# Editing a helical minibinder against a bacterial YbjN domain-containing protein

The starting design was an 88-residue helical minibinder that lay with its second helix across a bacterial YbjN domain-containing protein.

Target: MRTKEDVEQYLIDLDTDYEVVDEGLYRLIDDVQDVEDIFVHVTGPLVIFSVRLMKVPTHNIEAFYRKLLELNATALVAGAYGIDGNDVMITDTLQLENLDYNEFLASIESLAMAINEHYPMLKKMTAQ

Starting design: RTLPERLLERSFALAADLEPGDRELSERYLRAAIYKTLKQFTPEGIDGNAAFLASKLAGFLSEETAQRIGRRFREIMMEGLAEVRRAQ

All structures and outcomes here were computed rather than measured, with each effect judged by comparing predicted interfaces. Binder residues discussed below are numbered 56 or lower, and target residues 74 or higher.

The site combined a helical surface, running from the target's N102 to E117, with a loop carrying A75, L76 and V77. On binder helix 2, R28 lay against E109 and M113, and Y29 against V77 and M113. R31 formed a salt bridge with E109, hydrogen-bonded to N102 and packed against N102, L105 and A106. Y35 hydrogen-bonded to D100 and rested on N102 and E103, while A32 and K36 met V77.

From helix 3, F52 covered the target loop, and K56 reached both the A75 backbone and the E117 carboxylate. Helix 1 contributed L8, against N102. This design served as the first lead.

## A32H

A32H, in the middle of helix 2, was predicted to be strongly deleterious. Alanine had packed against the target's V77. Histidine kept that contact, added a hydrogen bond to the V77 backbone and reached A78, but the binder's K36 lost its packing on V77. The ring probably needed more room than this spot offered, and the starting design remained the lead.

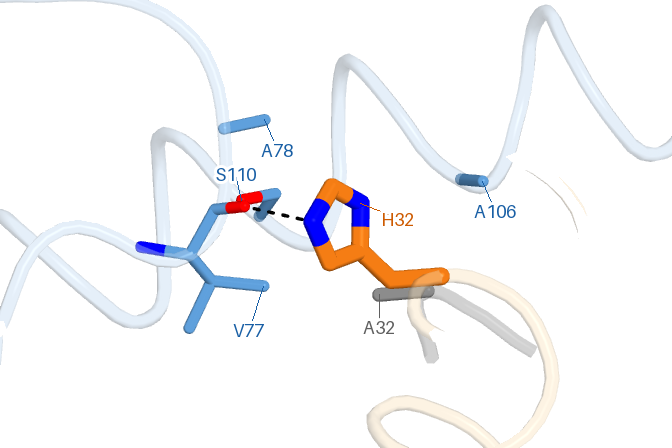
A32H with target residues V77, A78, A106 and S110, the old side chain in gray, the new one in orange and the target's residues in blue. Here and below, any dashes link polar atoms that lie close in one sampled model; the text goes by what most predictions agree on, which may be fewer bonds.

## K36Y

For K36Y, a turn further along helix 2, the prediction was strongly deleterious. Lysine had lain against the target's V77, whereas the tyrosine design could not be placed reliably. A rigid ring may fit beside this loop less easily than a flexible chain. The edit was dropped.

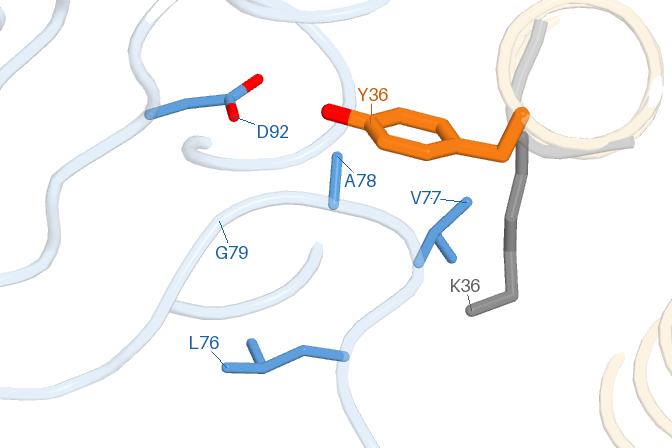
K36Y, overlaid on the earlier design's pose, with target residues L76, V77, A78, G79 and D92.

## A33F

The helix 2 edit A33F was predicted to be beneficial. Alanine had only grazed the target's V77, but phenylalanine packed against it, and K36 gained a hydrogen bond to the V77 backbone. The binder's Y29, A32 and F52 all gave up their packing on that valine. A large hydrophobic side chain at 33 apparently covered it well enough to outweigh those losses. This design became the current lead.

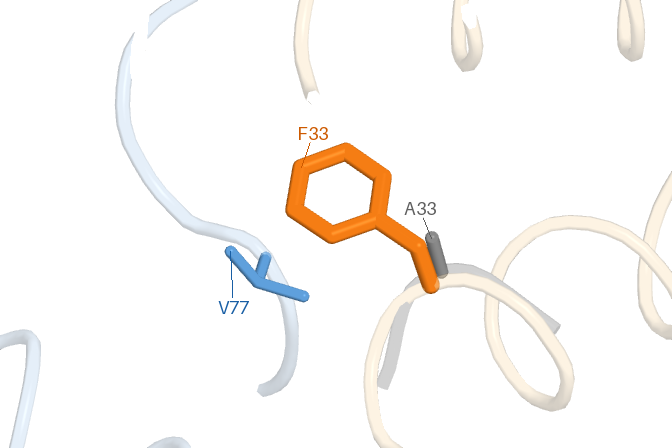
A33F with the target's V77.

## R28E

R28E reversed a charge early in helix 2 and was predicted to be highly deleterious. Arginine had packed against the target's E109; with glutamate, no dependable binding mode emerged. Repulsion between neighboring carboxylates was the likely cause, and R28 was retained.

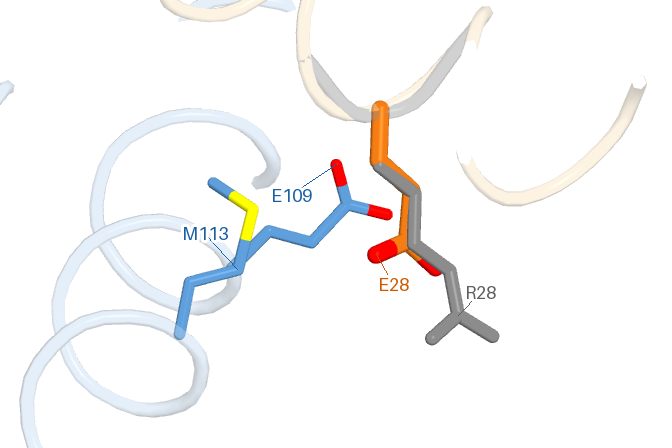
R28E, superimposed on the earlier design's pose, with target residues E109 and M113.

## A32G

Trimming helix 2 with A32G was predicted to be beneficial. In the current lead, alanine made only glancing contact with the target's V77, A106, S110 and M113, and glycine still brushed all but M113. Around it, R28 gained packing on M113, Y29 on V77 and F52 on T74, while R31 lost its packing on N102 and K36 its hydrogen bond to V77.

Glycine usually costs helix stability, but here removing the methyl group may have let the helix settle more snugly, consistent with the histidine result. A32G was carried forward alongside F33.

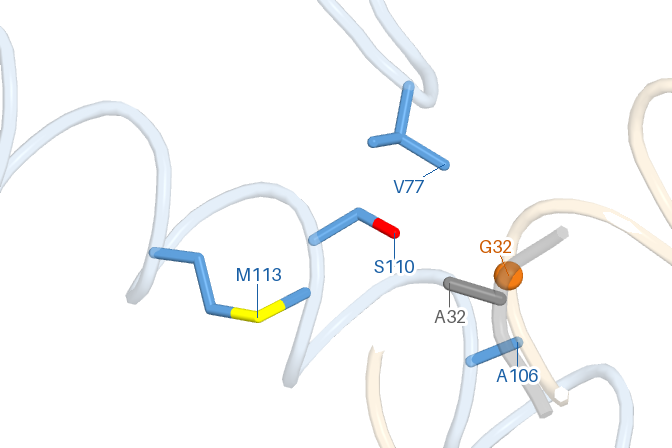
A32G with target residues V77, A106, S110 and M113.

## F52L

On helix 3, F52L was predicted to be neutral. Phenylalanine had packed against the target's T74, A75 and L76, whereas leucine merely skimmed T74. The binder's K56 picked up packing on E117. Either that compensated or the ring's contacts mattered less than their extent suggested. With no advantage to leucine, the current lead kept F52.

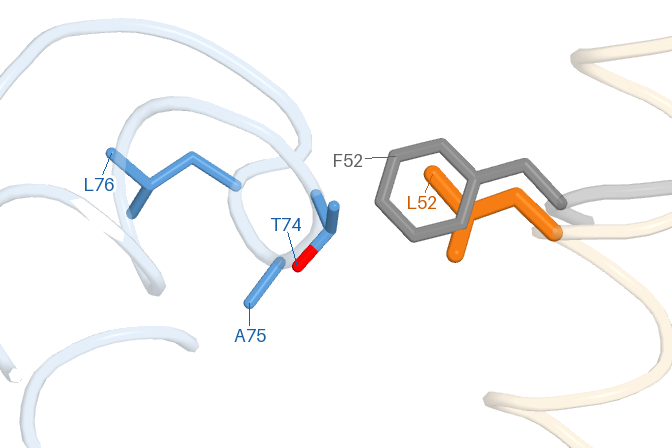
F52L with target residues T74, A75 and L76.

## R28L and F33N

Together, R28L and F33N on helix 2 were predicted to be strongly deleterious. Leucine preserved arginine's packing on the target's E109 and M113, though without a positive charge. Asparagine hardly reached V77, which phenylalanine had covered. Losing either the charge or the hydrophobic cover could have been responsible, and neither edit was kept.

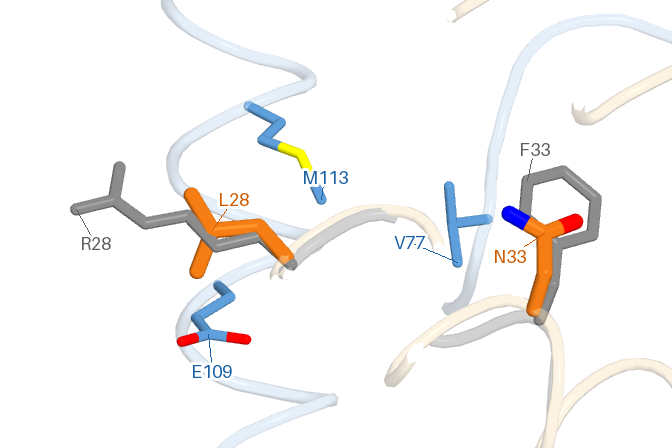
R28L and F33N with target residues V77, E109 and M113.

## Y29L

Y29L, also on helix 2, gave a markedly deleterious prediction. Tyrosine had spanned the target's V77 and M113, linking the loop to the helical surface, and the leucine design found no reliable placement. Hydrophobicity alone did not seem enough; the ring's reach and flat face probably mattered. Y29 stayed.

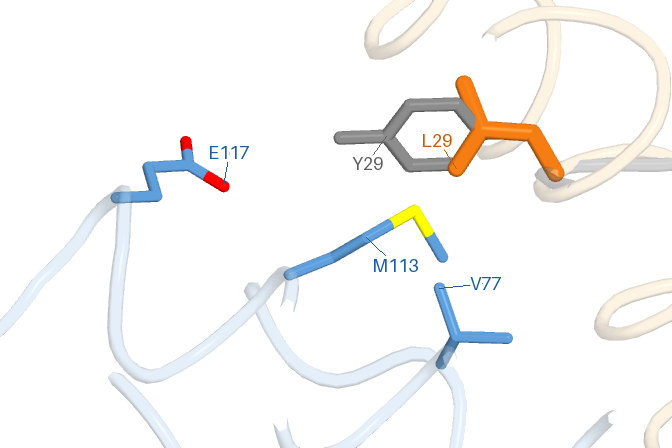
Y29L, overlaid on the earlier design's pose, with target residues V77, M113 and E117.

## Y35F and F52V

Pairing Y35F on helix 2 with F52V on helix 3 was predicted to be severely deleterious. The design had no well-defined position on the target. Y35F removed the hydroxyl available for hydrogen bonding to the target's D100, while F52V put a short, branched side chain where a ring had covered T74, A75 and L76. Leucine's tolerance at 52 cast some suspicion on the missing hydroxyl, but valine is smaller still and suits helices less well, so the cause remained open. Both edits were discarded.

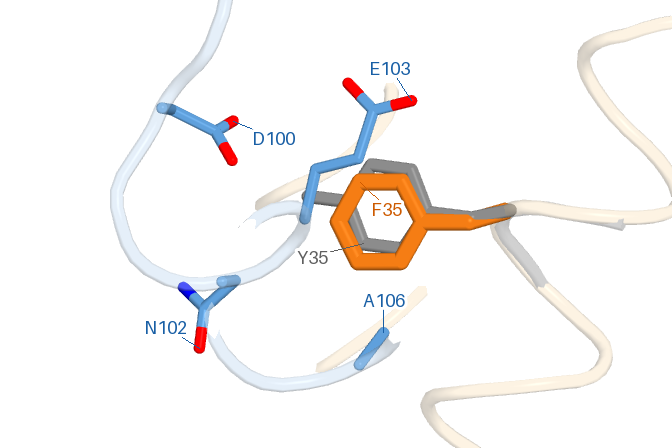
Y35F, superimposed on the earlier design's pose, with target residues D100, N102, E103 and A106.

## K36R and F41L

K36R on helix 2, combined with F41L in the following binder loop, was predicted to be neutral. Arginine kept lysine's packing on the target's V77 and added hydrogen bonds to the L76 and V77 backbone. Position 41 made no persistent target contact with either side chain, and the binder's K39 gained a salt bridge to E103. A long, flexible cation seemed acceptable at 36, but the extra polar contacts brought no net predicted gain, so the current lead stood.

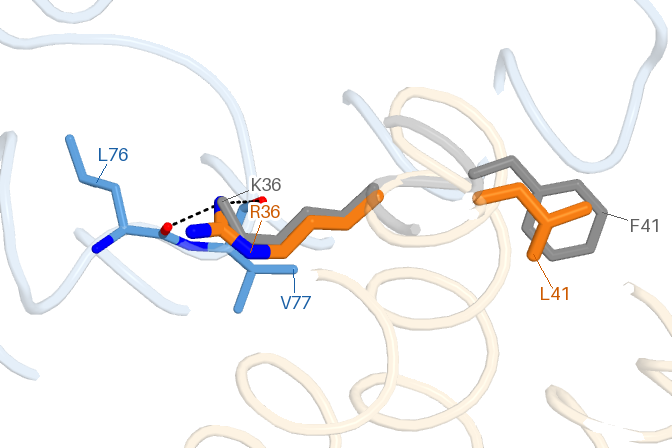
K36R and F41L with target residues L76 and V77.

## R28V and K39W

R28V and K39W, toward opposite ends of helix 2, were predicted to be strongly deleterious as a pair. R28 had lain against the target's E109 and M113, and K39 had lightly touched D92, L94 and E103. The edited design could not be positioned with any certainty. Each edit removed a positive charge near acidic target residues, and tryptophan also added bulk, so either might have done the damage. Neither was adopted.

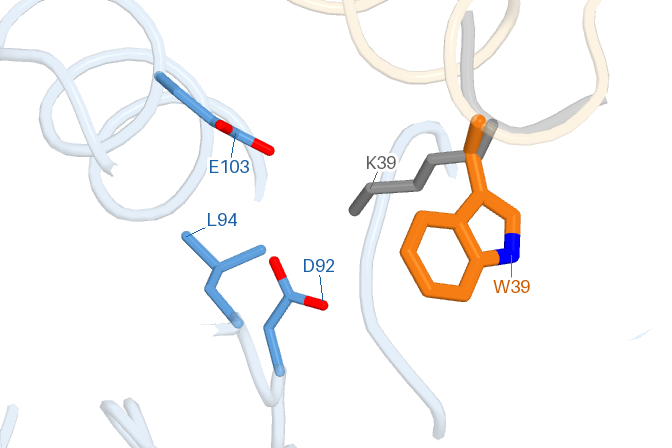
K39W, overlaid on the earlier design's pose, with target residues D92, L94 and E103.

## G32V and F52R

With G32V on helix 2 and F52R on helix 3, the predicted effect was heavily deleterious. Valine packed against the target's V77, A106, E109, S110 and M113, far more contact than glycine had made. Arginine traded phenylalanine's packing for hydrogen bonds to the T74 and L76 backbone.

Elsewhere, Y35 gained packing on A106 and K36 a hydrogen bond to the V77 backbone. However, R28 lost M113, Y29 lost V77, and K56 lost its hydrogen bond to A75. The R28 and Y29 contacts were ones that had arrived with glycine, suggesting that valine propped the helix away, although F52R may have shared the blame. The current lead was unchanged.

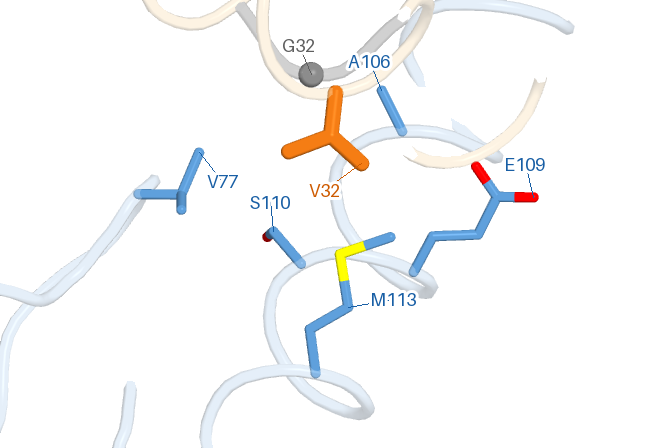
G32V with target residues V77, A106, E109, S110 and M113.

## R31Y

R31Y, on helix 2, was predicted to be strongly deleterious. Arginine had laid its aliphatic stem against the target's L105 and A106 while its charged tip paired with E109. Tyrosine could offer a packing surface but no salt bridge, which may explain why no convincing complex emerged. It was not carried forward.

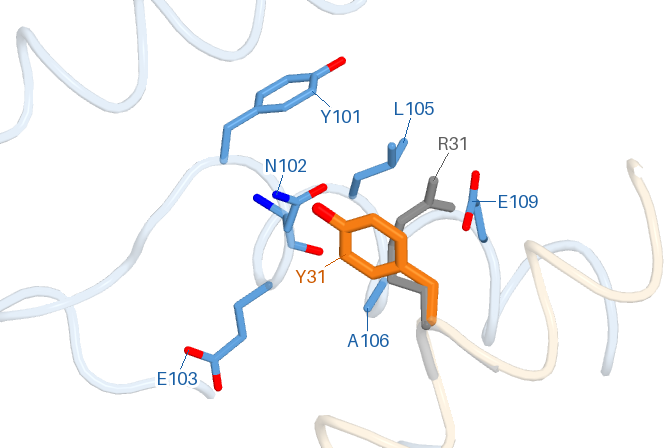
R31Y, superimposed on the earlier design's pose, with target residues Y101, N102, E103, L105, A106 and E109.

## R31W

At the same position, R31W was predicted to be sharply deleterious. This design also lacked a reliable placement. Both aromatics removed the charge facing the target's E109 and put bulk over L105 and A106, so these designs could not separate electrostatics from shape. The current lead retained R31.

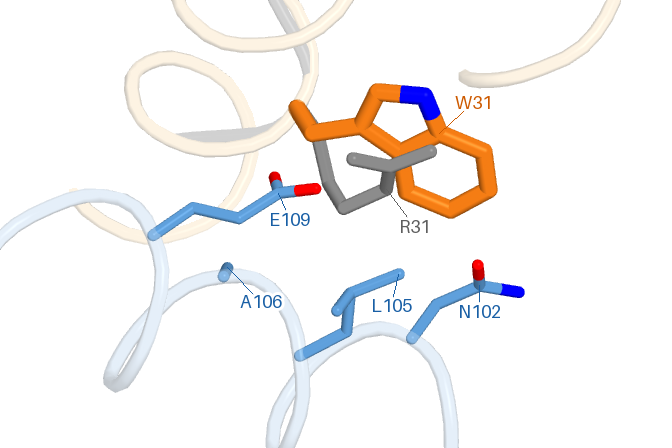
R31W, overlaid on the earlier design's pose, with target residues N102, L105, A106 and E109.

## F33N

Made on its own, F33N was predicted to be strongly deleterious and was set aside. Replacing the ring that covered the target's V77 with a small polar amide left the binder's position uncertain, supporting a need for nonpolar contact there. This edit could have accounted for the earlier result with R28L and F33N, leaving the effect of leucine at 28 unknown.

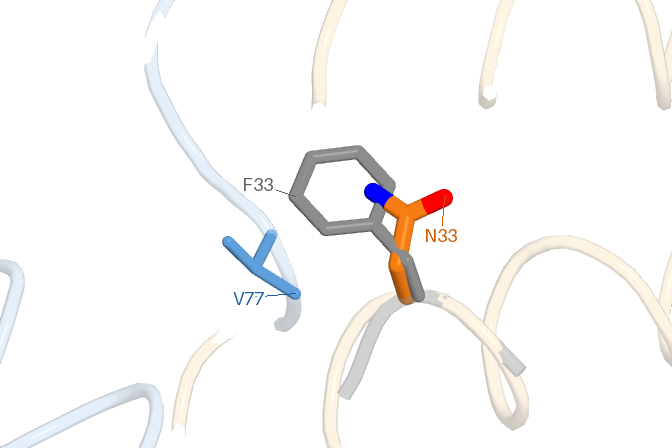
F33N, superimposed on the earlier design's pose, with the target's V77.

## Y29L and Y35R

Replacing both helix 2 tyrosines, through Y29L and Y35R, was predicted to be highly deleterious. Y29 had bridged the target's V77 and M113, and Y35 had engaged D100, N102 and E103. Without them, no trustworthy arrangement was found. Because Y29L alone had been similarly costly, this design said little about arginine at 35. Both tyrosines remained in the current lead.

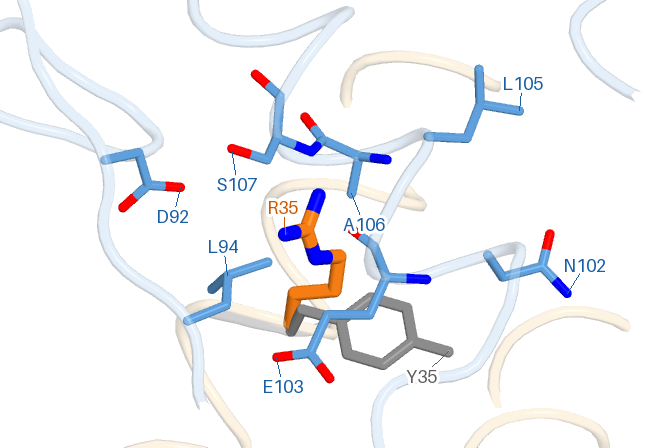
Y35R, overlaid on the earlier design's pose, with target residues D92, L94, N102, E103, L105, A106 and S107.

## A15V and F33L

A15V on helix 1 and F33L on helix 2 were together predicted to be beneficial. Neither side chain at 15 made lasting contact with the target, and leucine packed against V77 as phenylalanine had. The binder's F52 shifted its packing from T74 to V77, while K56 lost its hydrogen bond to the A75 backbone.

Leucine may have covered V77 while leaving room for F52, or valine may have adjusted packing within the binder. The contacts did not settle which edit helped, and both entered the current lead.

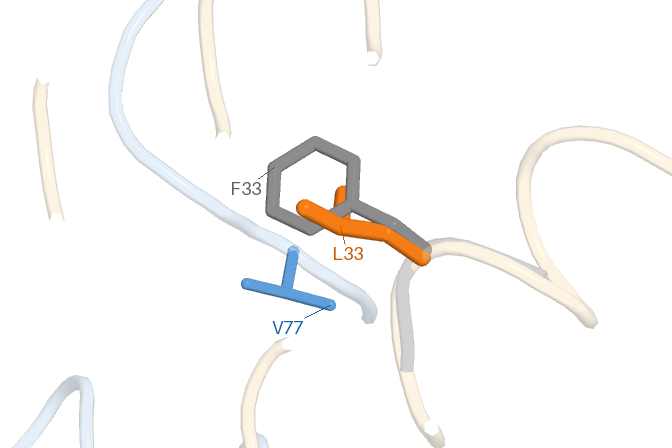
F33L with the target's V77.

## Y35K

Y35K, on helix 2, was predicted to be strongly deleterious. Tyrosine had hydrogen-bonded to the target's D100 and packed against N102 and E103, whereas the lysine design could not be placed reliably. A positive charge might seem suited to these acidic neighbors, but it apparently could not replace a broad ring with a well-positioned hydroxyl. Y35 was kept.

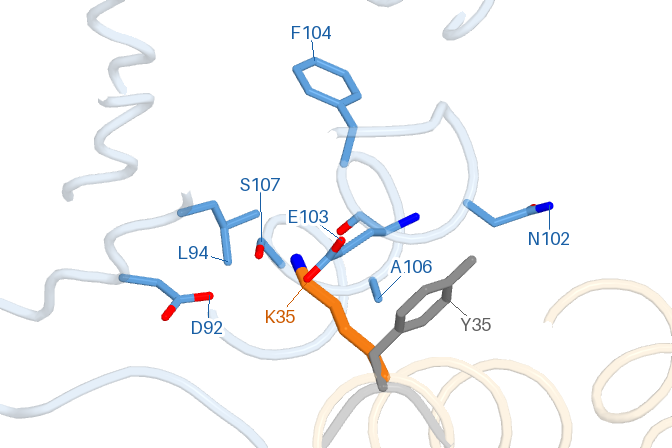
Y35K, superimposed on the earlier design's pose, with target residues D92, L94, N102, E103, F104, A106 and S107.

## The design carrying A15V, A32G and A33L

The best design overall differed from the start by A15V, A32G and A33L, the last reached by way of phenylalanine. Its interface was predicted with confidence and was far more favorable than the starting one.

Final design: RTLPERLLERSFALVADLEPGDRELSERYLRGLIYKTLKQFTPEGIDGNAAFLASKLAGFLSEETAQRIGRRFREIMMEGLAEVRRAQ

In this model, Y29, L33, K36 and F52 surrounded the target's V77, and K36 hydrogen-bonded to the L76 backbone. R31, K39 and K56 formed salt bridges with E109, E103 and E117, respectively.

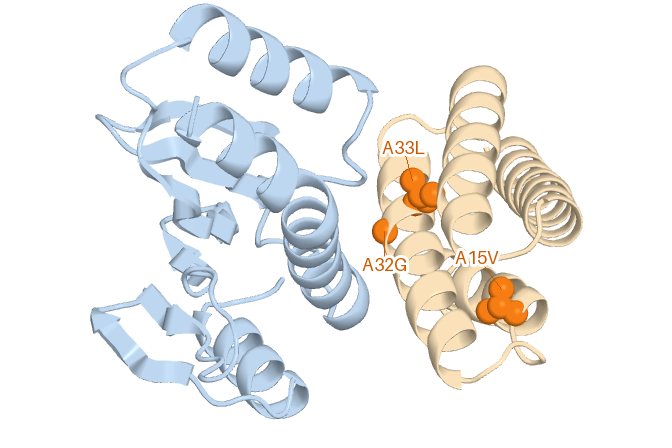
The whole final complex, with the target in pale blue, the binder in pale orange and side chains that differ from the start as orange spheres.

## What this target wants from a binder

The predictions favored a helix lying close against the target, with nonpolar cover for V77 and positive charges near its glutamates. Binder position 32 did best as glycine, and position 33 as a sizable hydrophobic residue, phenylalanine or, in the company of V15, leucine. Tyrosine was preferred at 29, spanning V77 and M113, and at 35, meeting D100, N102 and E103. Arginine was favored at 28 and 31, beside E109. Position 36 suited a flexible cation, and 52 tolerated leucine as well as phenylalanine.

The predictions argued against an acid at 28, leucine at 29, aromatics at 31, bulk at 32, a small polar residue at 33, lysine at 35 and tyrosine at 36. Added contacts did not reliably help: the favored edits appeared to let neighboring side chains sit well together around V77.